The nanobody in this exercise covers a surface made of its target's N-terminal tail, neighboring strands and loops, and parts of nearby helices, where nonpolar side chains lie among charged ones. The target is a response regulator receiver from Nitrosococcus.

Target sequence: MLVPEILLVIRKRGNIRVLRQALEAHKLTCVEVSSKEALEGLLEKPLCPDLALVDVSGFGESIKSMCELLQQKEIPFIVLSAKGELSLSNQALYHGAASILEKPIIKPLLLKLIRRMVHAGAC

Starting nanobody: QLQLVESGGGLVQAGGSMRLSCAASGFTFISLMGWHRQAPGKQRELVAKIGYAGTKYDDSVKGRFTISRDNTKNTVYLQMNSLKVEDTAVYYCAAWRTVNGEALFYWGQGTQVTVSS

Predicted structure:
Amino acid sequence: MLVPEILLVIRKRGNIRVLRQALEAHKLTCVEVSSKEALEGLLEKPLCPDLALVDVSGFGESIKSMCELLQQKEIPFIVLSAKGELSLSNQALYHGAASILEKPIIKPLLLKLIRRMVHAGAC
Amino acid sequence: QLQLVESGGGLVQAGGSMRLSCAASGFTFISLMGWHRQAPGKQRELVAKIGYAGTKYDDSVKGRFTISRDNTKNTVYLQMNSLKVEDTAVYYCAAWRTVNGEALFYWGQGTQVTVSS
């Protein structure tokens, strides 16, 4: 049985696990990366994530190149940002983010957006 | 336990057709299945893949090859039409699944496809 694959690009481990468990409860499988190097290694593999969720917190200037890589690989992505992270969020939009969601994440809103984008996805 | 088994390869004349099958056993969830091929002296390359949102093909096979699946059997098919000598290769089934956030990738043993002129 084929299930949707969500790429989680999140620096902070506690946040990944909580988010992954919430998404998995809704029949979404998740692959996790917590660094630019891990993202690069994963994207060299023959995979096709339907969507990426990118939390900008803790990546600093690396977020720009990570978003560029996702755009180059034609992986749609949603950015998760905290209040006060406007500069990083704007860099992500400039490099092709499909949407930005402000933390704290409202789970029903996130799930609605994920389902909308996965059903419209190109992979 | 966890296995991908290809079948359906063999010898075929150029312009002919062939259907490959890949049965996945022991898997509960798979996020991606597909076919790769390796011609003599070349690296293994993607041919076609099928995920939740759809299918994708290498440009060299678009319009000639079709990947499909049978959800009831965890089986993926590659229908190959208008075969060319350049399609000669060992064809490998592949599957991708995620366990506890980590991606695991599986290969089958391969099946030889030979296209004669």

Every structure and every change in binding described here is computed rather than measured. Residues are numbered sequentially along each chain, not by an antibody scheme. Each variant makes swaps in the baseline, the best nanobody so far, and is compared with it.

Problem: What follows from swapping Tyr52 to Phe in CDR2 and Gly101 to Gln in CDR3?

Solution: Predicted binding is much weaker, with no reliable bound structure. Tyr52 hydrogen-bonds to target His119, and Phe lacks its hydroxyl. Gly101 pairs backbones with target Glu32, which a side chain might disturb. Either swap could be responsible.

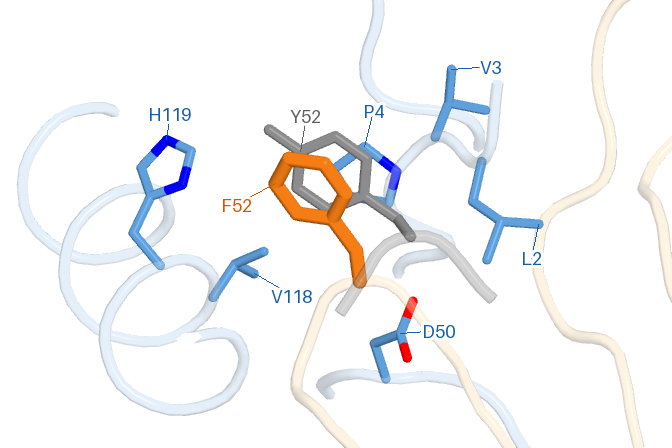
Tyr52 to Phe near target Val118 and His119, with the old side chain gray, the new one orange and target residues blue. Each close-up shows one of several predicted models, with close polar atoms joined by dashes; the description keeps to bonds found in a majority of the models.

Problem: How does Lys56 to His, in CDR2, fare alone?

Solution: It is predicted to be very harmful. Lys56 only grazes target Glu74, too little contact to explain why the variant finds no convincing fit.

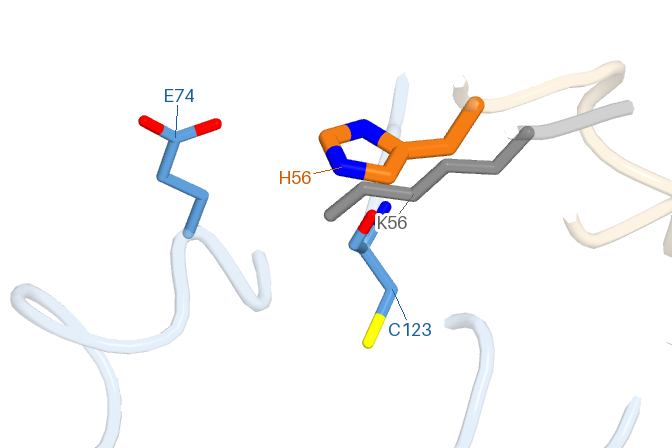
Lys56 to His near target Glu74 and Cys123.

Problem: What about Leu32 to Asp in CDR1 with Gly51 to Arg in CDR2?

Solution: This variant is expected to be a far weaker binder, and its placement is uncertain. Leu32 rests against target Leu47, while Gly51 hardly reaches target Leu2. A carboxylate beside leucine may be costly, but the swaps are not separated here.

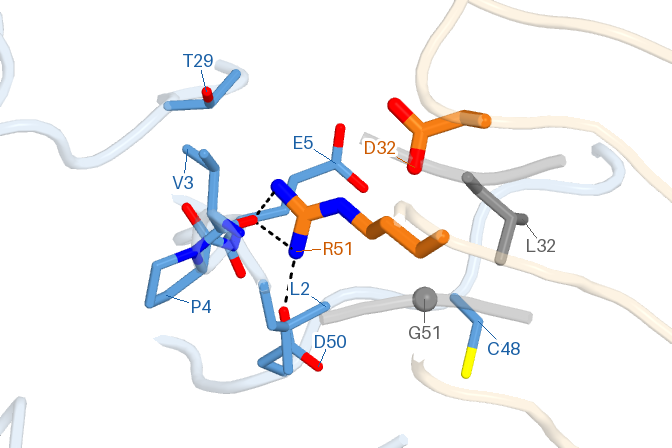
Leu32 to Asp and Gly51 to Arg near target Leu2, Glu5 and Asp50.

Problem: What happens when Leu32 to Pro accompanies Lys56 to His?

Solution: Predicted binding is stronger, and both swaps enter the baseline. Position 32 trades target Leu47 for Glu5, while His56 still only brushes target Glu74. Nanobody Tyr52, Ala94 and Trp96 gain packing, although Ile30 and Ser31 lose hydrogen bonds. Since His56 alone was unfavorable, proline makes the difference, perhaps by reshaping CDR1 with its rigid ring.

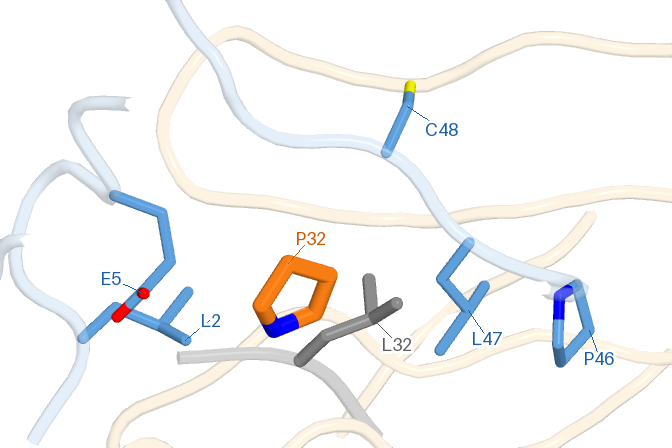
Leu32 to Pro near target Glu5 and Leu47.

Problem: On this baseline, what does Gly51 to Arg do by itself?

Solution: The swap is predicted to be beneficial and is kept. Glycine scarcely meets target Leu2 and Asp50, whereas arginine lies against target Cys48 and Asp50 and hydrogen-bonds to the backbone of Pro49. Its reach and positive charge plausibly suit this acidic spot. That casts suspicion on Asp32 in the earlier pair, though the baseline differed.

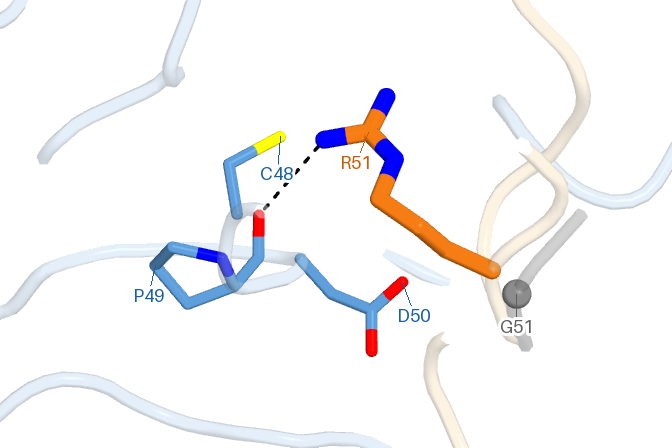
Gly51 to Arg near target Cys48, Pro49 and Asp50.

Problem: How does the design respond to Ala95 to Leu in CDR3?

Solution: A weaker binder is expected. Alanine lightly touches target Leu47, but leucine holds no lasting contact. Nanobody Ile30 and Pro32 gain packing on the target's tail, while Tyr52 and Ala53 lose backbone hydrogen bonds, suggesting that the added bulk unsettles CDR2.

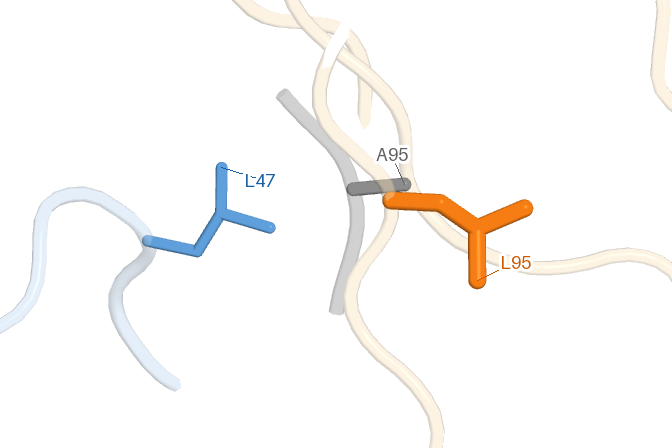
Ala95 to Leu near target Leu47.

Problem: What is the effect of Trp96 to Gly with Phe105 to Ile, both in CDR3?

Solution: The pair is predicted to be highly deleterious, leaving no dependable complex. Trp96 spans target Glu5, Val31, Leu42 and Leu47 through Pro49, and Phe105 covers target Leu42, Lys45 and Pro46. Removing both rings probably leaves this largely nonpolar patch uncovered.

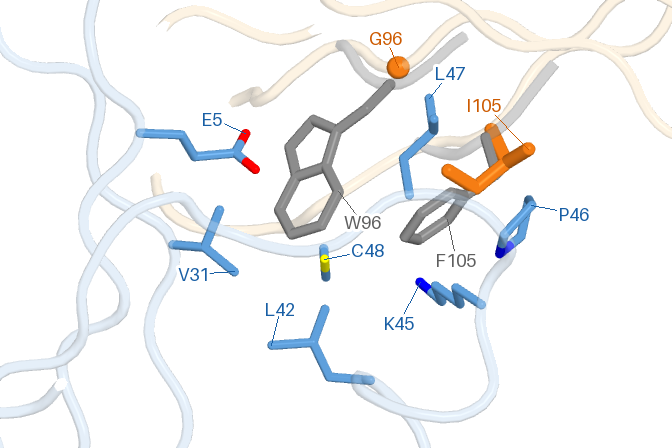
Trp96 to Gly and Phe105 to Ile near target Val31, Leu42 and Leu47.

Problem: Does Pro32 to Tyr, with Ala103 to Leu in CDR3, help or hurt?

Solution: Predicted binding is far weaker, without a clear docking position. Pro32 sits against target Glu5 and Leu47 in this baseline, and Ala103 skims target Val31 and Leu42. Both replacements are larger, so either might crowd the interface.

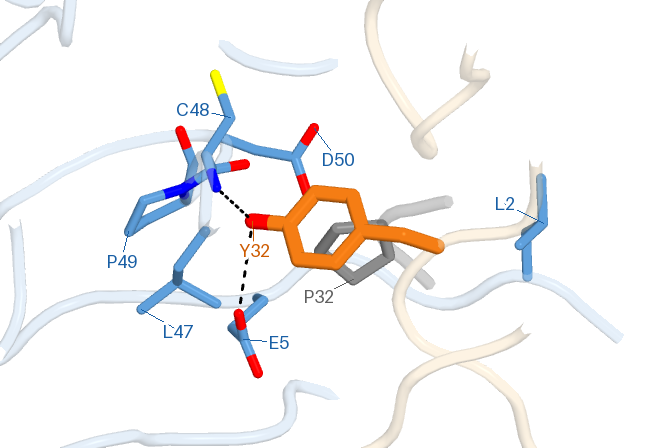
Pro32 to Tyr near target Glu5 and Leu47.

Problem: What comes of Phe105 to Thr alone?

Solution: It is predicted to be severely harmful, and no trustworthy complex emerges. Small, polar threonine presumably cannot replace the ring lying across target Leu42, Lys45 and Pro46. Here the effect belongs to position 105 alone.

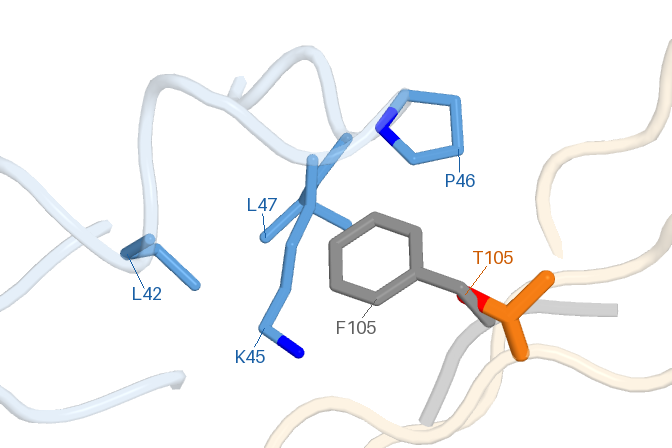
Phe105 to Thr near target Leu42, Lys45 and Pro46.

Problem: How does a variant with Tyr52 to Arg and Phe105 to Trp compare?

Solution: It is expected to be a much weaker binder, with no settled orientation. Arginine brings charge where Tyr52 meets the target's nonpolar Leu2, Val3, Pro4 and Val118. Tryptophan stays aromatic but may be too large beside target Leu42 and Pro46. Either could explain the loss.

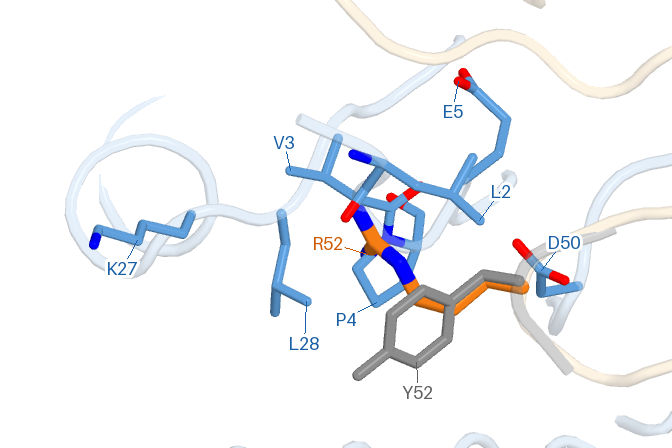
Tyr52 to Arg, overlaid on the earlier design's pose, near target Leu2, Val3 and Pro4.

Problem: What results from Ser31 to Asn in CDR1 with Tyr52 to Ile?

Solution: Together they are predicted to be helpful, and both join the baseline. Asn31 keeps serine's hydrogen bond to the backbone of target Val3 and adds one to Asp50. Ile52 retains tyrosine's nonpolar partners and its backbone bond to target Asp50, so a ring seems unnecessary. Nanobody His56 gains a hydrogen bond to target Glu74, while Lys49, Ala53 and Thr98 lose some packing. Neither swap can be credited alone.

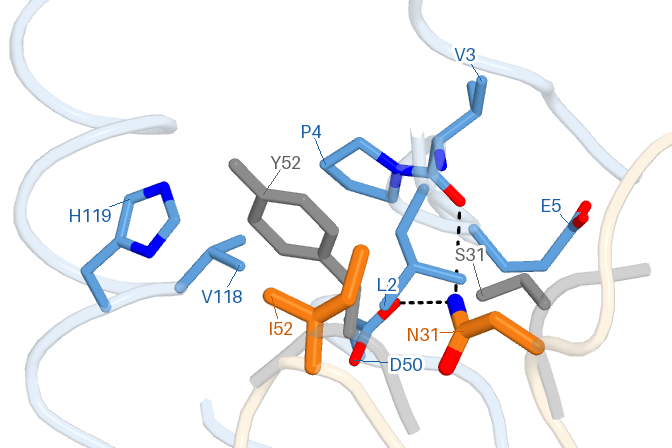
Ser31 to Asn and Tyr52 to Ile near target Val3, Asp50 and Val118.

Problem: What do Phe29 to Ile and Gly34 to Gln, both in CDR1, bring?

Solution: Predicted binding is much weaker, and the variant cannot be placed reliably. Phe29 leans on target Val3, and Gly34 just reaches target Leu47. Isoleucine may lose packing, or glutamine may lack room.

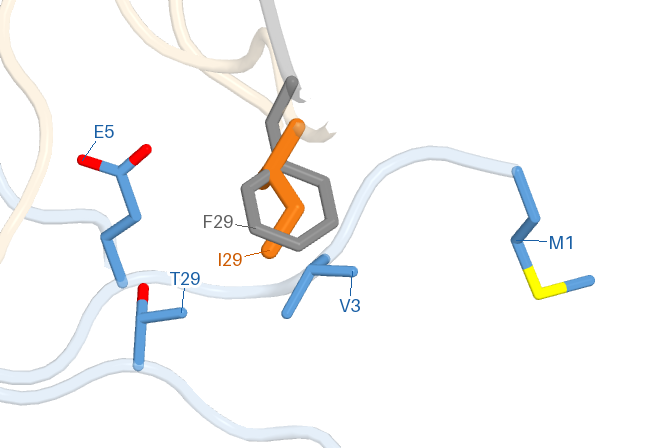
Phe29 to Ile near target Met1 and Val3.

Problem: Where does Pro32 to Met lead?

Solution: A far weaker binder is expected. Proline's packing on target Glu5 gives way to glancing contact with target Leu2 and Pro46, and the nanobody shifts. Its Ile30 gains contacts on the target's tail, but Asn31 and Arg51 lose their hydrogen bonds to target Asp50 and Pro49, respectively. Proline may therefore help hold the loops in register.

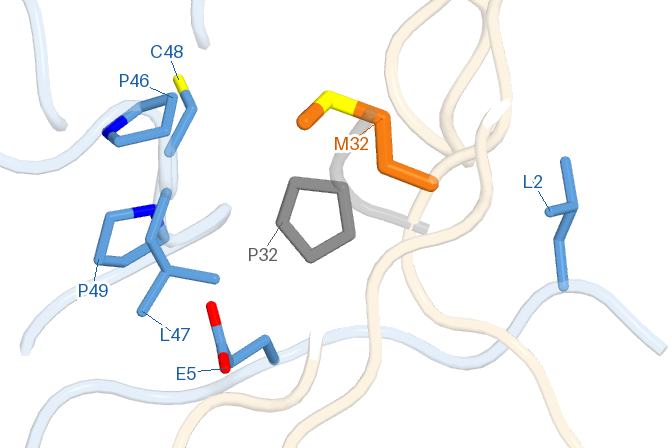
Pro32 to Met near target Leu2, Glu5 and Pro46.

Problem: How do Ile30 to Leu and Asn31 to Arg fare together in CDR1?

Solution: They are predicted to be strongly deleterious, giving no credible fit. Ile30 has only marginal contact with target Leu2, whereas Asn31 bonds to target Val3 and Asp50. Arginine may be too long for that bridge, though leucine could also contribute.

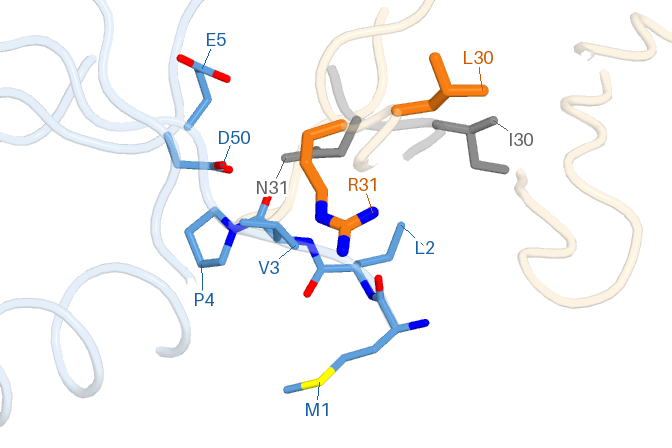
Ile30 to Leu and Asn31 to Arg, overlaid on the earlier design's pose, near target Leu2, Val3 and Asp50.

Problem: What happens with Gly101 to Tyr plus Phe105 to Gln?

Solution: Predicted binding is far weaker, and the bound arrangement is unresolved. Tyrosine could disrupt glycine's backbone pairing with target Glu32, while glutamine puts a polar group where the ring covered target Leu42, Pro46 and Leu47.

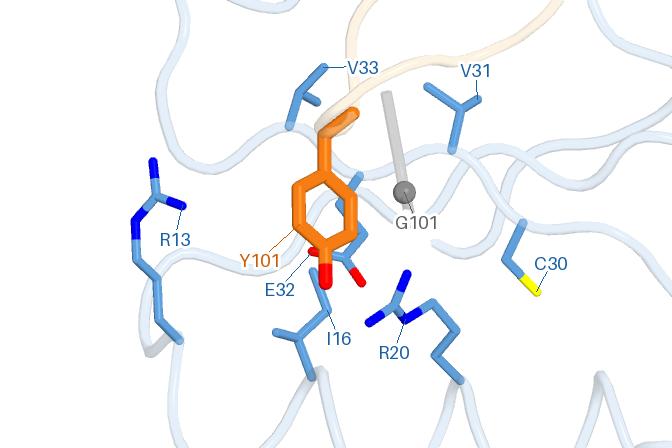
Gly101 to Tyr, overlaid on the earlier design's pose, near target Arg20, Val31 and Glu32.

Problem: What is the outcome of Ile52 to Thr with Phe105 to Leu?

Solution: The combination is predicted to be very harmful, with no well-defined complex. Threonine offers less nonpolar surface to the target's tail and Val118, and leucine lacks the flat ring that met target Leu42 and Pro46. Their separate costs are unknown.

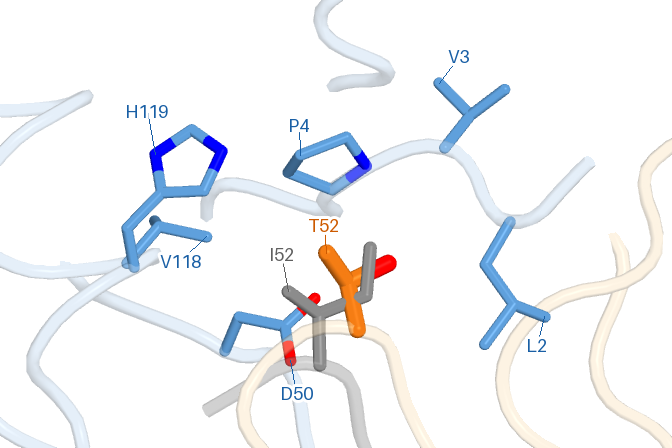
Ile52 to Thr near target Leu2, Pro4 and Val118.

The best design carries Ser31 to Asn, Leu32 to Pro, Gly51 to Arg, Tyr52 to Ile and Lys56 to His. It is expected to be a much stronger binder than the starting nanobody, and its interface is modelled with confidence.

Best design: QLQLVESGGGLVQAGGSMRLSCAASGFTFINPMGWHRQAPGKQRELVAKIRIAGTHYDDSVKGRFTISRDNTKNTVYLQMNSLKVEDTAVYYCAAWRTVNGEALFYWGQGTQVTVSS

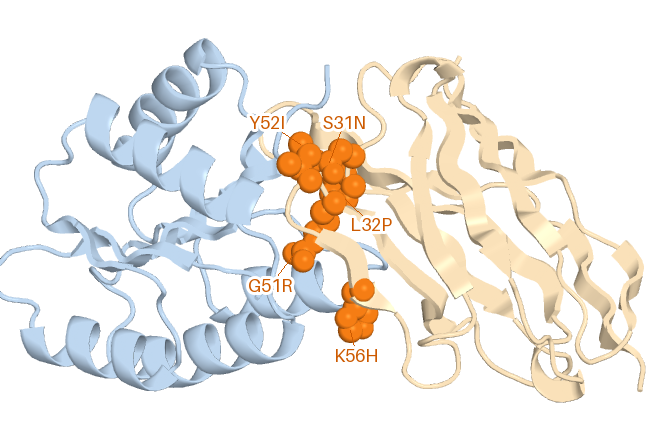
The whole final complex, with the target pale blue, the nanobody pale orange and the changed side chains as orange spheres.

Against this target, the predictions favor aromatic cover from nanobody Trp96 and Phe105 over the patch around target Leu42 and Leu47. Every variant replacing Phe105 fares much worse, although only threonine is tested alone. The favored CDR3 also keeps Trp96 and Thr98 hydrogen-bonded to target Glu5, and Gly101 paired with the backbone of target Glu32.

Around target Asp50, the predictions favor hydrogen-bond donors: a compact Asn31 and a long, positive Arg51. Nonpolar Phe29 and Ile52 suit the target's tail, and rigid Pro32 appears to set the fit. Nanobody His56 bonds to target Glu74 but is supported only alongside Pro32.

The predictions discourage replacing Pro32, shrinking the CDR3 rings or enlarging Ala95 to leucine. Less certainly, because the evidence comes from paired swaps, they also disfavor arginine or threonine at nanobody position 52 and added bulk at Gly34, Gly101 or Ala103.